# Changing a minibinder against an aminoglycoside acetyltransferase

The target is aminoglycoside N(6')-acetyltransferase type 1 from Opitutaceae.

Target sequence: MSNFQIRAATPEDDASWMRLRKALWPDCSPDRFAVERELYQRCAGVIALAFDENNHAFGFAEVTIRREHVSGSRHDVIPYLEGWYVDPLRQGEGVGRALIDFVSDWARSAGYTELASDTELENVLSQHAHKRLGFREVERVVSFIKDLDE

Starting binder: MSRERREEAKEEILEVLFRIIRRLKRYERRYRRAEKNGDSPESRERMAAMIERYERYLRAYLEIYDKLEQ

A model of the two together, with the target as the first chain:
């Protein structure tokens, strides 16, 4: 028996969404959150929230529509997973997969055929989770700088 | 400026704002990791300087966006 549900966020969910975002982006100021909220409202994306039986949110996924080249994509306009988080106490219950399934279904219904994402080279757990959910790795980048002002 | 051109400008500025915010999130995450790992103070100071720079960019582009809303 499932004891969670996934649905799109409404304005009444802002406090829960802001709280959960702090787990991924602890440095996000209230001013920056307000900007991002407006951007989501105007840029045809989706915010999915996972709720328990008491309507307490404990996970989320954020998808924007990017209008730029994304490595490995065949398109100039692509839905992009910007954030993906599940409360550690609720991990292992299939919530992460349910969040990705929800935003994938949303993107498919909107006519998209790809969902892009990225994670850090150091974040092995995120890399593994992406691959388990059907994402394929398309590039790795190591950047160098030579300082010339000495 | 026509309504259509103003809406196109707003969309373009929103794309720039998204890129700035993503850059900030990346540097902020790397800064926190560098603190946890005990990386050199100079490395962390460079990351902090980049964060401050992109915060200035964010404020500048927000002013442009706000004017287009008026």
């Amino acid at each position: 028996m499932s004891n969670f549900q996934i649905r799109a966020a409404t304005p009444e969910d802002d406090a829960s969404w802001m709280r959960l975002r702090k787990a991924l982006w602890p440095d996000c100021s209230p001013d920056r959150f307000a900007v991002e909220r407006e951007l989501y409202q105007r840029c045809a994306g989706v915010i999915a929230l996972a709720f328990d039986e008491n309507n307490h949110a404990f996970g989320f996924a954020e998808v924007t529509i990017r209008r730029e080249h994304v490595s490995g994509s065949r398109h100039d306009v692509i839905p992009y997973l910007e954030g993906w988080y599940v409360d550690p106490l609720r991990q292992g219950e299939g919530v992460g997969r349910a969040l990705i399934d929800f935003v994938s279904d949303w993107a498919r219904s909107a006519g998209y055929t790809e969902l892009a994402s990225d994670t850090e080279l150091e974040n092995v757990l995120s890399q593994h989770a992406h691959k388990r959910l059907g994402f394929r790795e398309v590039e790795r980048v190591v950047s160098f700088i030579k300082d010339l002002d000495e | 400026m026509s309504r259509e051109r103003r809406e196109e400008a707003k969309e373009e500025i929103l794309e720039v704002l998204f890129r700035i915010i993503r850059r900030l999130k990346r540097y902020e995450r790397r800064y926190r990791r560098a603190e946890k790992n005990g990386d050199s103070p100079e490395s962390r100071e460079r990351m902090a300087a980049m964060i401050e720079r992109y915060e200035r960019y964010l404020r500048a582009y927000l002013e442009i966006y706000d004017k287009l809303e008026q």

All structures and outcomes here are computed predictions, not experimental measurements.

## 1. K25R

K25R yields a binder predicted to grip the target just as firmly as the starting design. In the binder's first helix, K25 packs against target W25 and forms a salt bridge with target E36, while lying close to the like charge of target R21. Arginine reproduces the whole arrangement, so either long, positive side chain seems to serve. The starting sequence remains the working design.

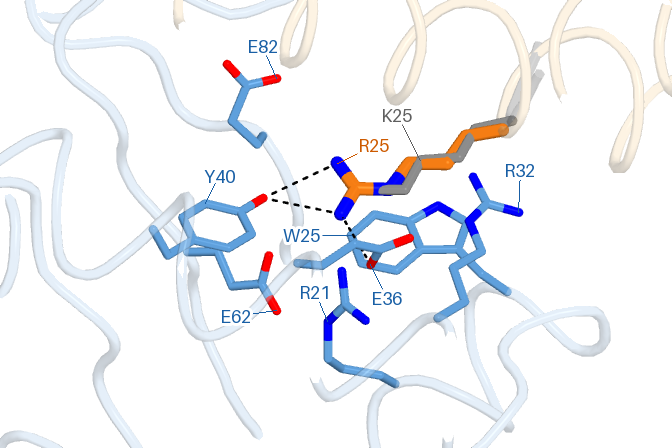
K25R near target R21, W25 and E36, with the old side chain in gray, the new one in orange and the target's residues in blue. In every panel, a dashed line is a polar contact in that particular model; a bond that most other predictions lack is treated as absent in the text.

## 2. R22M

The R22M variant is predicted to bind less avidly than the working design. Binder R22, also in the first helix, lies against target R66 and forms salt bridges with target E68 and E82. Methionine merely packs on E82, and the bridge from binder R29 to target E120 disappears too. Pairing with those carboxylates is probably worth more than the repulsion from R66 costs. We keep R22.

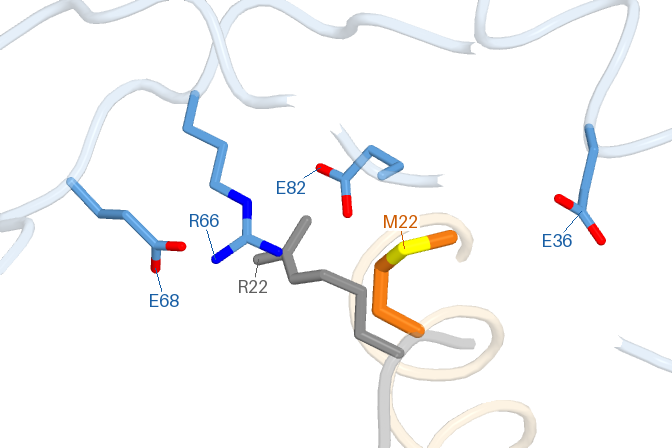
R22M with target R66, E68 and E82.

## 3. E69A

The modeled complex suggests that E69A leaves binding essentially unchanged. At the end of the binder's second helix, E69 bridges to target R42 but also sits near the negative charge of target E38. Alanine gives up attraction and repulsion together, which may roughly cancel. Elsewhere, binder L14 picks up packing on target E38, and binder F18 on target E36. With no net gain, the change is set aside.

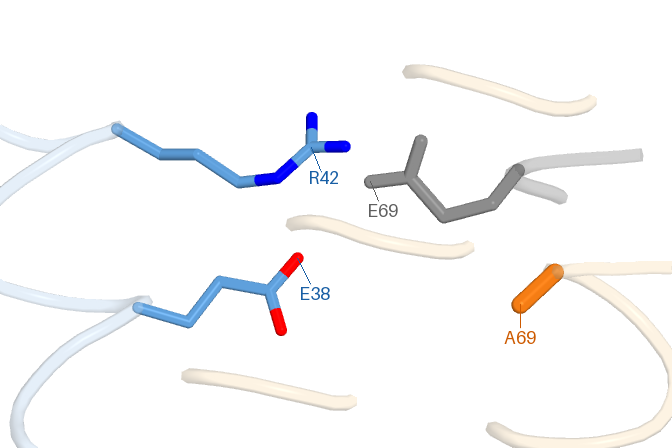
E69A with target E38 and R42.

## 4. L17T

L17T appears inconsequential for predicted binding. Binder L17 rests against L39 on a target helix, and the smaller, more polar threonine still makes that contact. Binder R22 also gains a hydrogen bond to target T64, to no evident benefit. A full leucine does not seem necessary here, but the working design retains it.

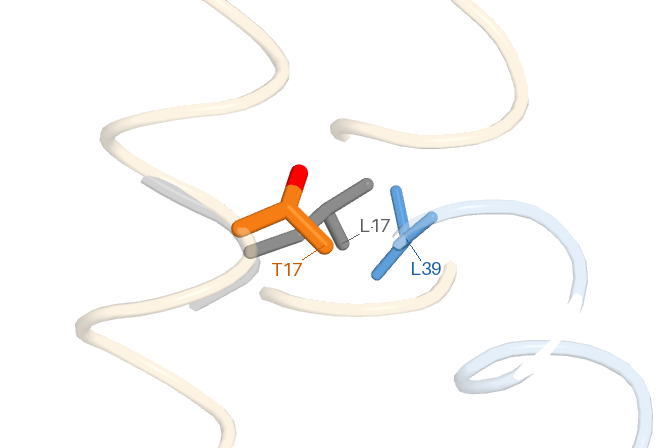
L17T with target L39.

## 5. E28L

The modeled interaction of the E28L variant loses strength against the working design. Binder E28, in the first helix, packs on target D27 despite their shared charge and forms a salt bridge with target R32. Leucine keeps the packing and removes the repulsion, but the bridge goes, as does the packing of binder L24 on the same arginine. I infer that the way glutamate engages target R32 outweighs its awkward neighbor. E28 stays.

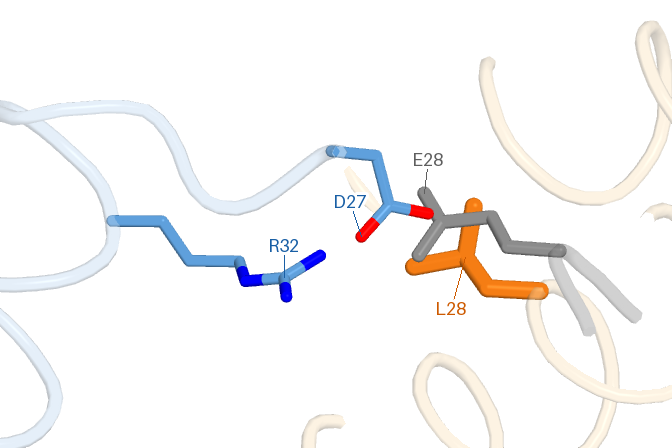
E28L with target D27 and R32.

## 6. F18K

F18K yields a binder predicted to grip the target more firmly than the working design. Binder F18, midway along the first helix, packs on target L39, C43 and T64. Lysine keeps only the L39 contact among these, but adds a hydrogen bond to the backbone of target I65, in a strand.

The site looks like a natural home for an aromatic ring, yet lysine offers a useful combination: its methylene groups can lie against a leucine while its amino group reaches a backbone carbonyl. That hydrogen bond plausibly more than repays the lost packing. F18K enters the working design.

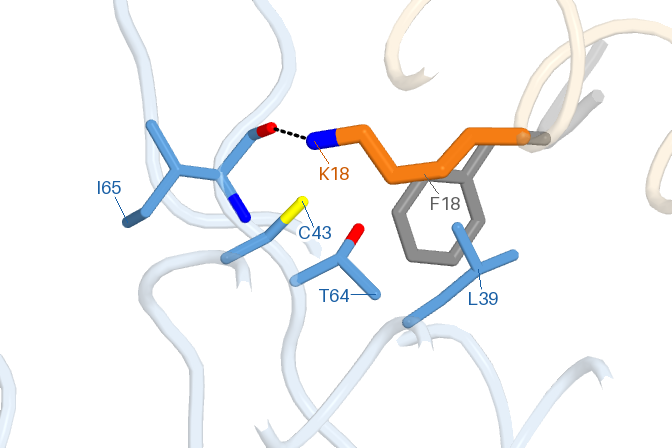
F18K with target L39, C43, T64 and I65.

## 7. E55R

The E55R variant is expected to bind less avidly than the working design, which now carries K18. From the binder's second helix, E55 supplies another salt bridge to target R32. Arginine in its place finds no lasting contact with the target. The simplest reading is that reversing the charge removes a useful partner for target R32, so we keep E55.

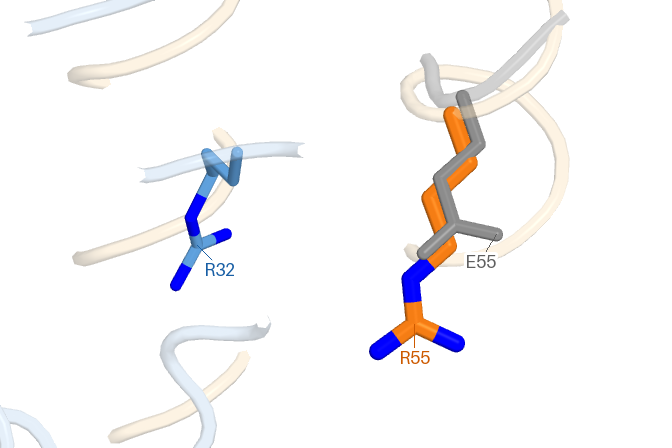
E55R with target R32.

## 8. L58F

The modeled complex suggests that L58F tightens binding relative to the working design. Binder L58, in the second helix, makes no consistent contact with the target. Phenylalanine reaches across and packs on target D31, R32 and V35. Its larger ring probably fills space that leucine leaves open, lying against the valine and the nonpolar parts of the charged residues.

The first helix adjusts as well. Binder E7 gains a salt bridge to target R42 in this model, while binder K10 comes near that same positive charge. Binder L14 trades target C43 for E38, and binder E15 and L17 lose their packing on target R67 and L39, respectively. Some of the effect may therefore come from resettling. L58F joins F18K in the working design.

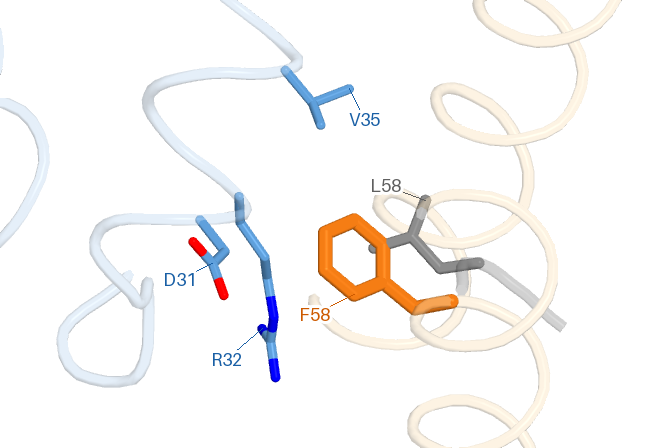
L58F with target D31, R32 and V35.

## 9. R46E

R46E appears to make little difference to predicted binding. In the working design, binder R46 in the second helix forms a salt bridge with D147, near the target's C-terminus. Glutamate loses that contact, and binder R26 ends up near the like charge of target R66. Neither shift carries a noticeable cost, which suggests that this outlying bridge contributes little. R46 is retained.

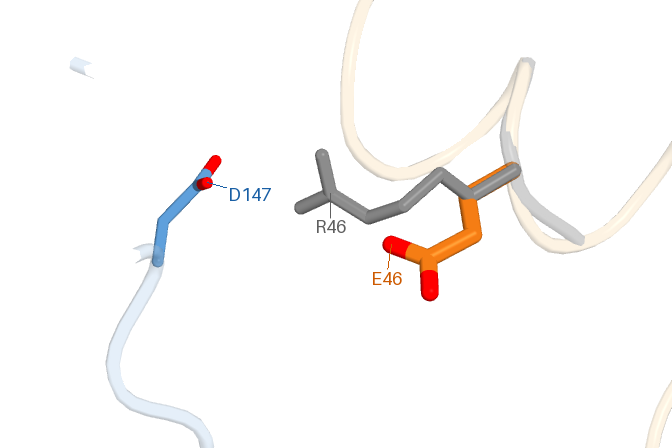
R46E with target D147.

## 10. E15M

The E15M variant's predicted interaction keeps the strength of the working design. Binder E15, in the first helix, only grazes target L39 and C43, whereas methionine packs against both, as suits a flexible, nonpolar side chain. However, binder R22 loses its bridge to target E68, and binder R29 its packing on target E120. The local gain may be offset by these losses farther along the helix, and the change is not adopted.

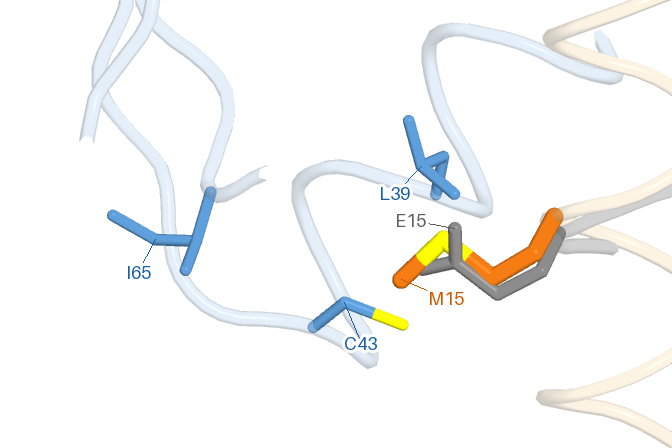
E15M with target L39, C43 and I65.

## 11. R5E

R5E yields a binder expected to hold the target about as firmly as the working design does. Position 5 lies near the start of the binder's first helix, and neither arginine nor glutamate makes a persistent target contact there. A charge reversal away from the interface presumably has little to act on. The working design is unchanged.

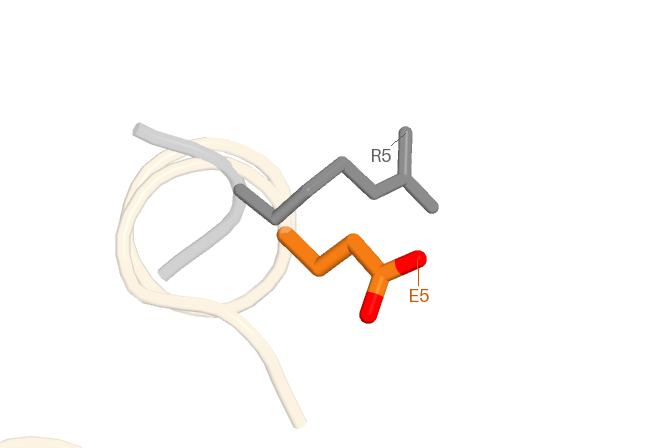
R5E, with no target residue close enough to be drawn.

## 12. Y65H

The Y65H variant is predicted to bind about as well as the working design. Late in the binder's second helix, Y65 hydrogen-bonds to target E38 and R42. The shorter histidine keeps the bond to E38 and loses the one to R42, which thus seems dispensable. Either polar ring is accommodated, and we keep the tyrosine.

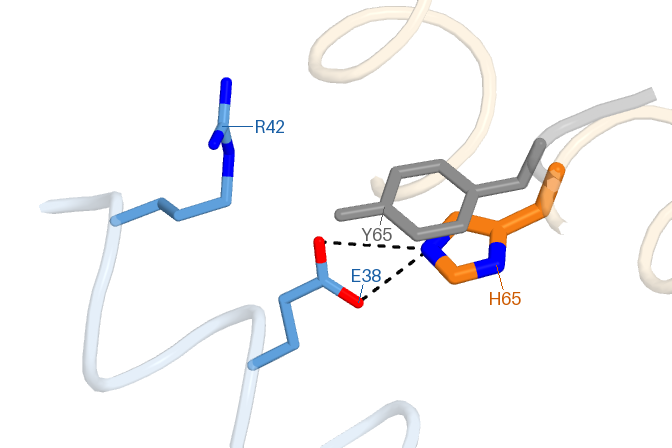
Y65H with target E38 and R42.

## 13. L14D

The modeled complex suggests that L14D neither tightens nor loosens binding appreciably. Binder L14, in the first helix, packs on target E38, L39 and R42. Aspartate packs on L39, R42 and C43 and adds a salt bridge to R42.

Meanwhile, binder E7 loses its own bridge to that arginine, binder K10 moves away from it, and binder L17 leaves target V35. Binder E15, L62 and Y65 gain packing on target R67, V35 and R42, respectively. It looks as though R42 has exchanged one acidic partner for another, with little net effect. L14 stays.

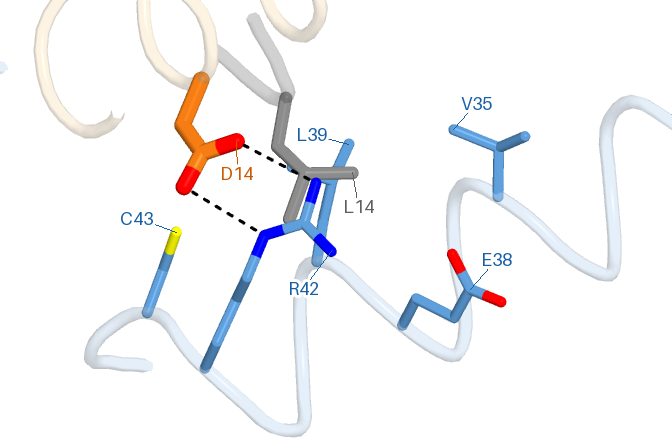
L14D with target V35, E38, L39, R42 and C43.

## 14. E28N

E28N appears strongly detrimental to predicted binding. Asparagine still packs on target D27 and avoids the repulsion that binder E28 experiences there, but it loses the salt bridge to target R32. As with leucine, this points to the value of glutamate's pairing with the arginine, although the contacts do not explain why asparagine costs so much more. We keep E28.

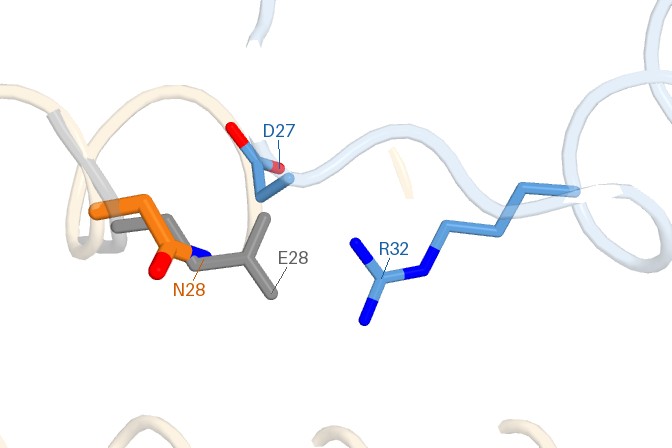
E28N with target D27 and R32.

## 15. L24F

The modeled interaction of the L24F variant loses a great deal of strength against the working design. Binder L24, in the first helix, packs on target R32. Phenylalanine does too, but the salt bridge from binder E55 to that arginine disappears. Target R32 is already closely surrounded by binder I21, E28, E55 and F58, so a bulkier ring may disturb its fit among them. Enlarging a leucine plausibly helps only where there is room. L24 is retained.

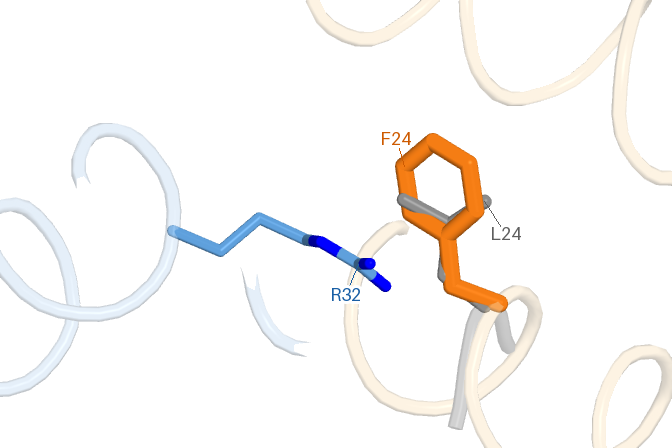
L24F with target R32.

## 16. R32Q

R32Q yields a binder predicted to grip the target less firmly than the working design. This is the binder's own R32, late in the first helix, which packs on P26 and forms a salt bridge with D27 in a target loop. Glutamine preserves the packing but replaces the bridge with a neutral hydrogen bond. Binder R46 also loses its bridge to target D147, though R46E suggests that this matters little. The missing positive charge beside D27 is the likelier cause, and the arginine stays.

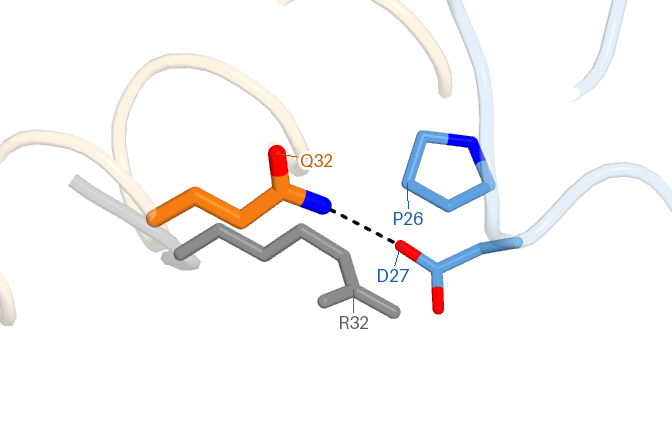
Binder R32Q with target P26 and D27.

## 17. E28D

The E28D variant is predicted to bind less avidly than the working design. Aspartate retains everything that binder E28 does: the packing on target D27, the repulsion from it, and the salt bridge to target R32. The contacts alone therefore do not explain the loss. A side chain shorter by a methylene may make the bridge with poorer geometry, and aspartate is also less favorable in a helix. Taken with leucine and asparagine, this suggests that the position needs both the charge and the length of glutamate. E28 stays.

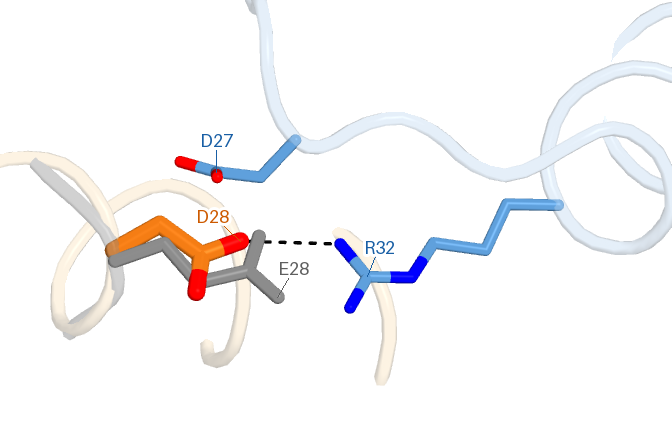
E28D with target D27 and R32.

## The final design

The best design is F18K+L58F. It is predicted to bind far better than the starting design, and its interface is modeled with confidence.

Final binder: MSRERREEAKEEILEVLKRIIRRLKRYERRYRRAEKNGDSPESRERMAAMIERYERYFRAYLEIYDKLEQ

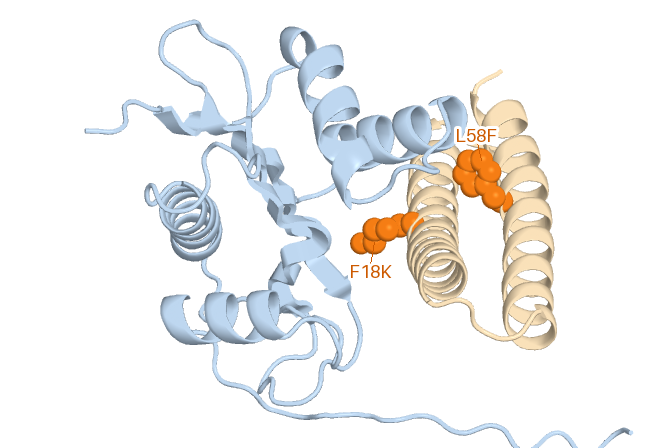
The whole final complex, with the target in pale blue, the binder in pale orange and the side chains changed by F18K+L58F as orange spheres.

## What the predictions favor for this target

The predictions favor a close, chemically matched fit around target R32. That means glutamates at binder positions 28 and 55, leucine at 24, and an aromatic ring at 58 that also covers target D31 and V35. Avoid shortening or neutralizing E28, reversing the charge at 55, or putting a bulky ring at 24.

Elsewhere, the models favor long, positive side chains along the binder's first helix. Lysine at 18 lies on target L39 and reaches the I65 backbone, arginine at 22 pairs with target E68 and E82, and arginine at 32 pairs with target D27. The neutral replacements tried at 22 and 32 both weaken predicted binding. At 25, facing target W25 and E36, lysine and arginine do equally well.

Binder positions 5, 14, 15, 17, 46, 65 and 69 tolerate the changes tried, with no predicted gain. A new contact there can come with losses elsewhere, so judge it across the whole interface. Above all, the predictions favor filling unused space and reaching the target's backbone while preserving the charge pairs around target R32, D27, E68 and E82.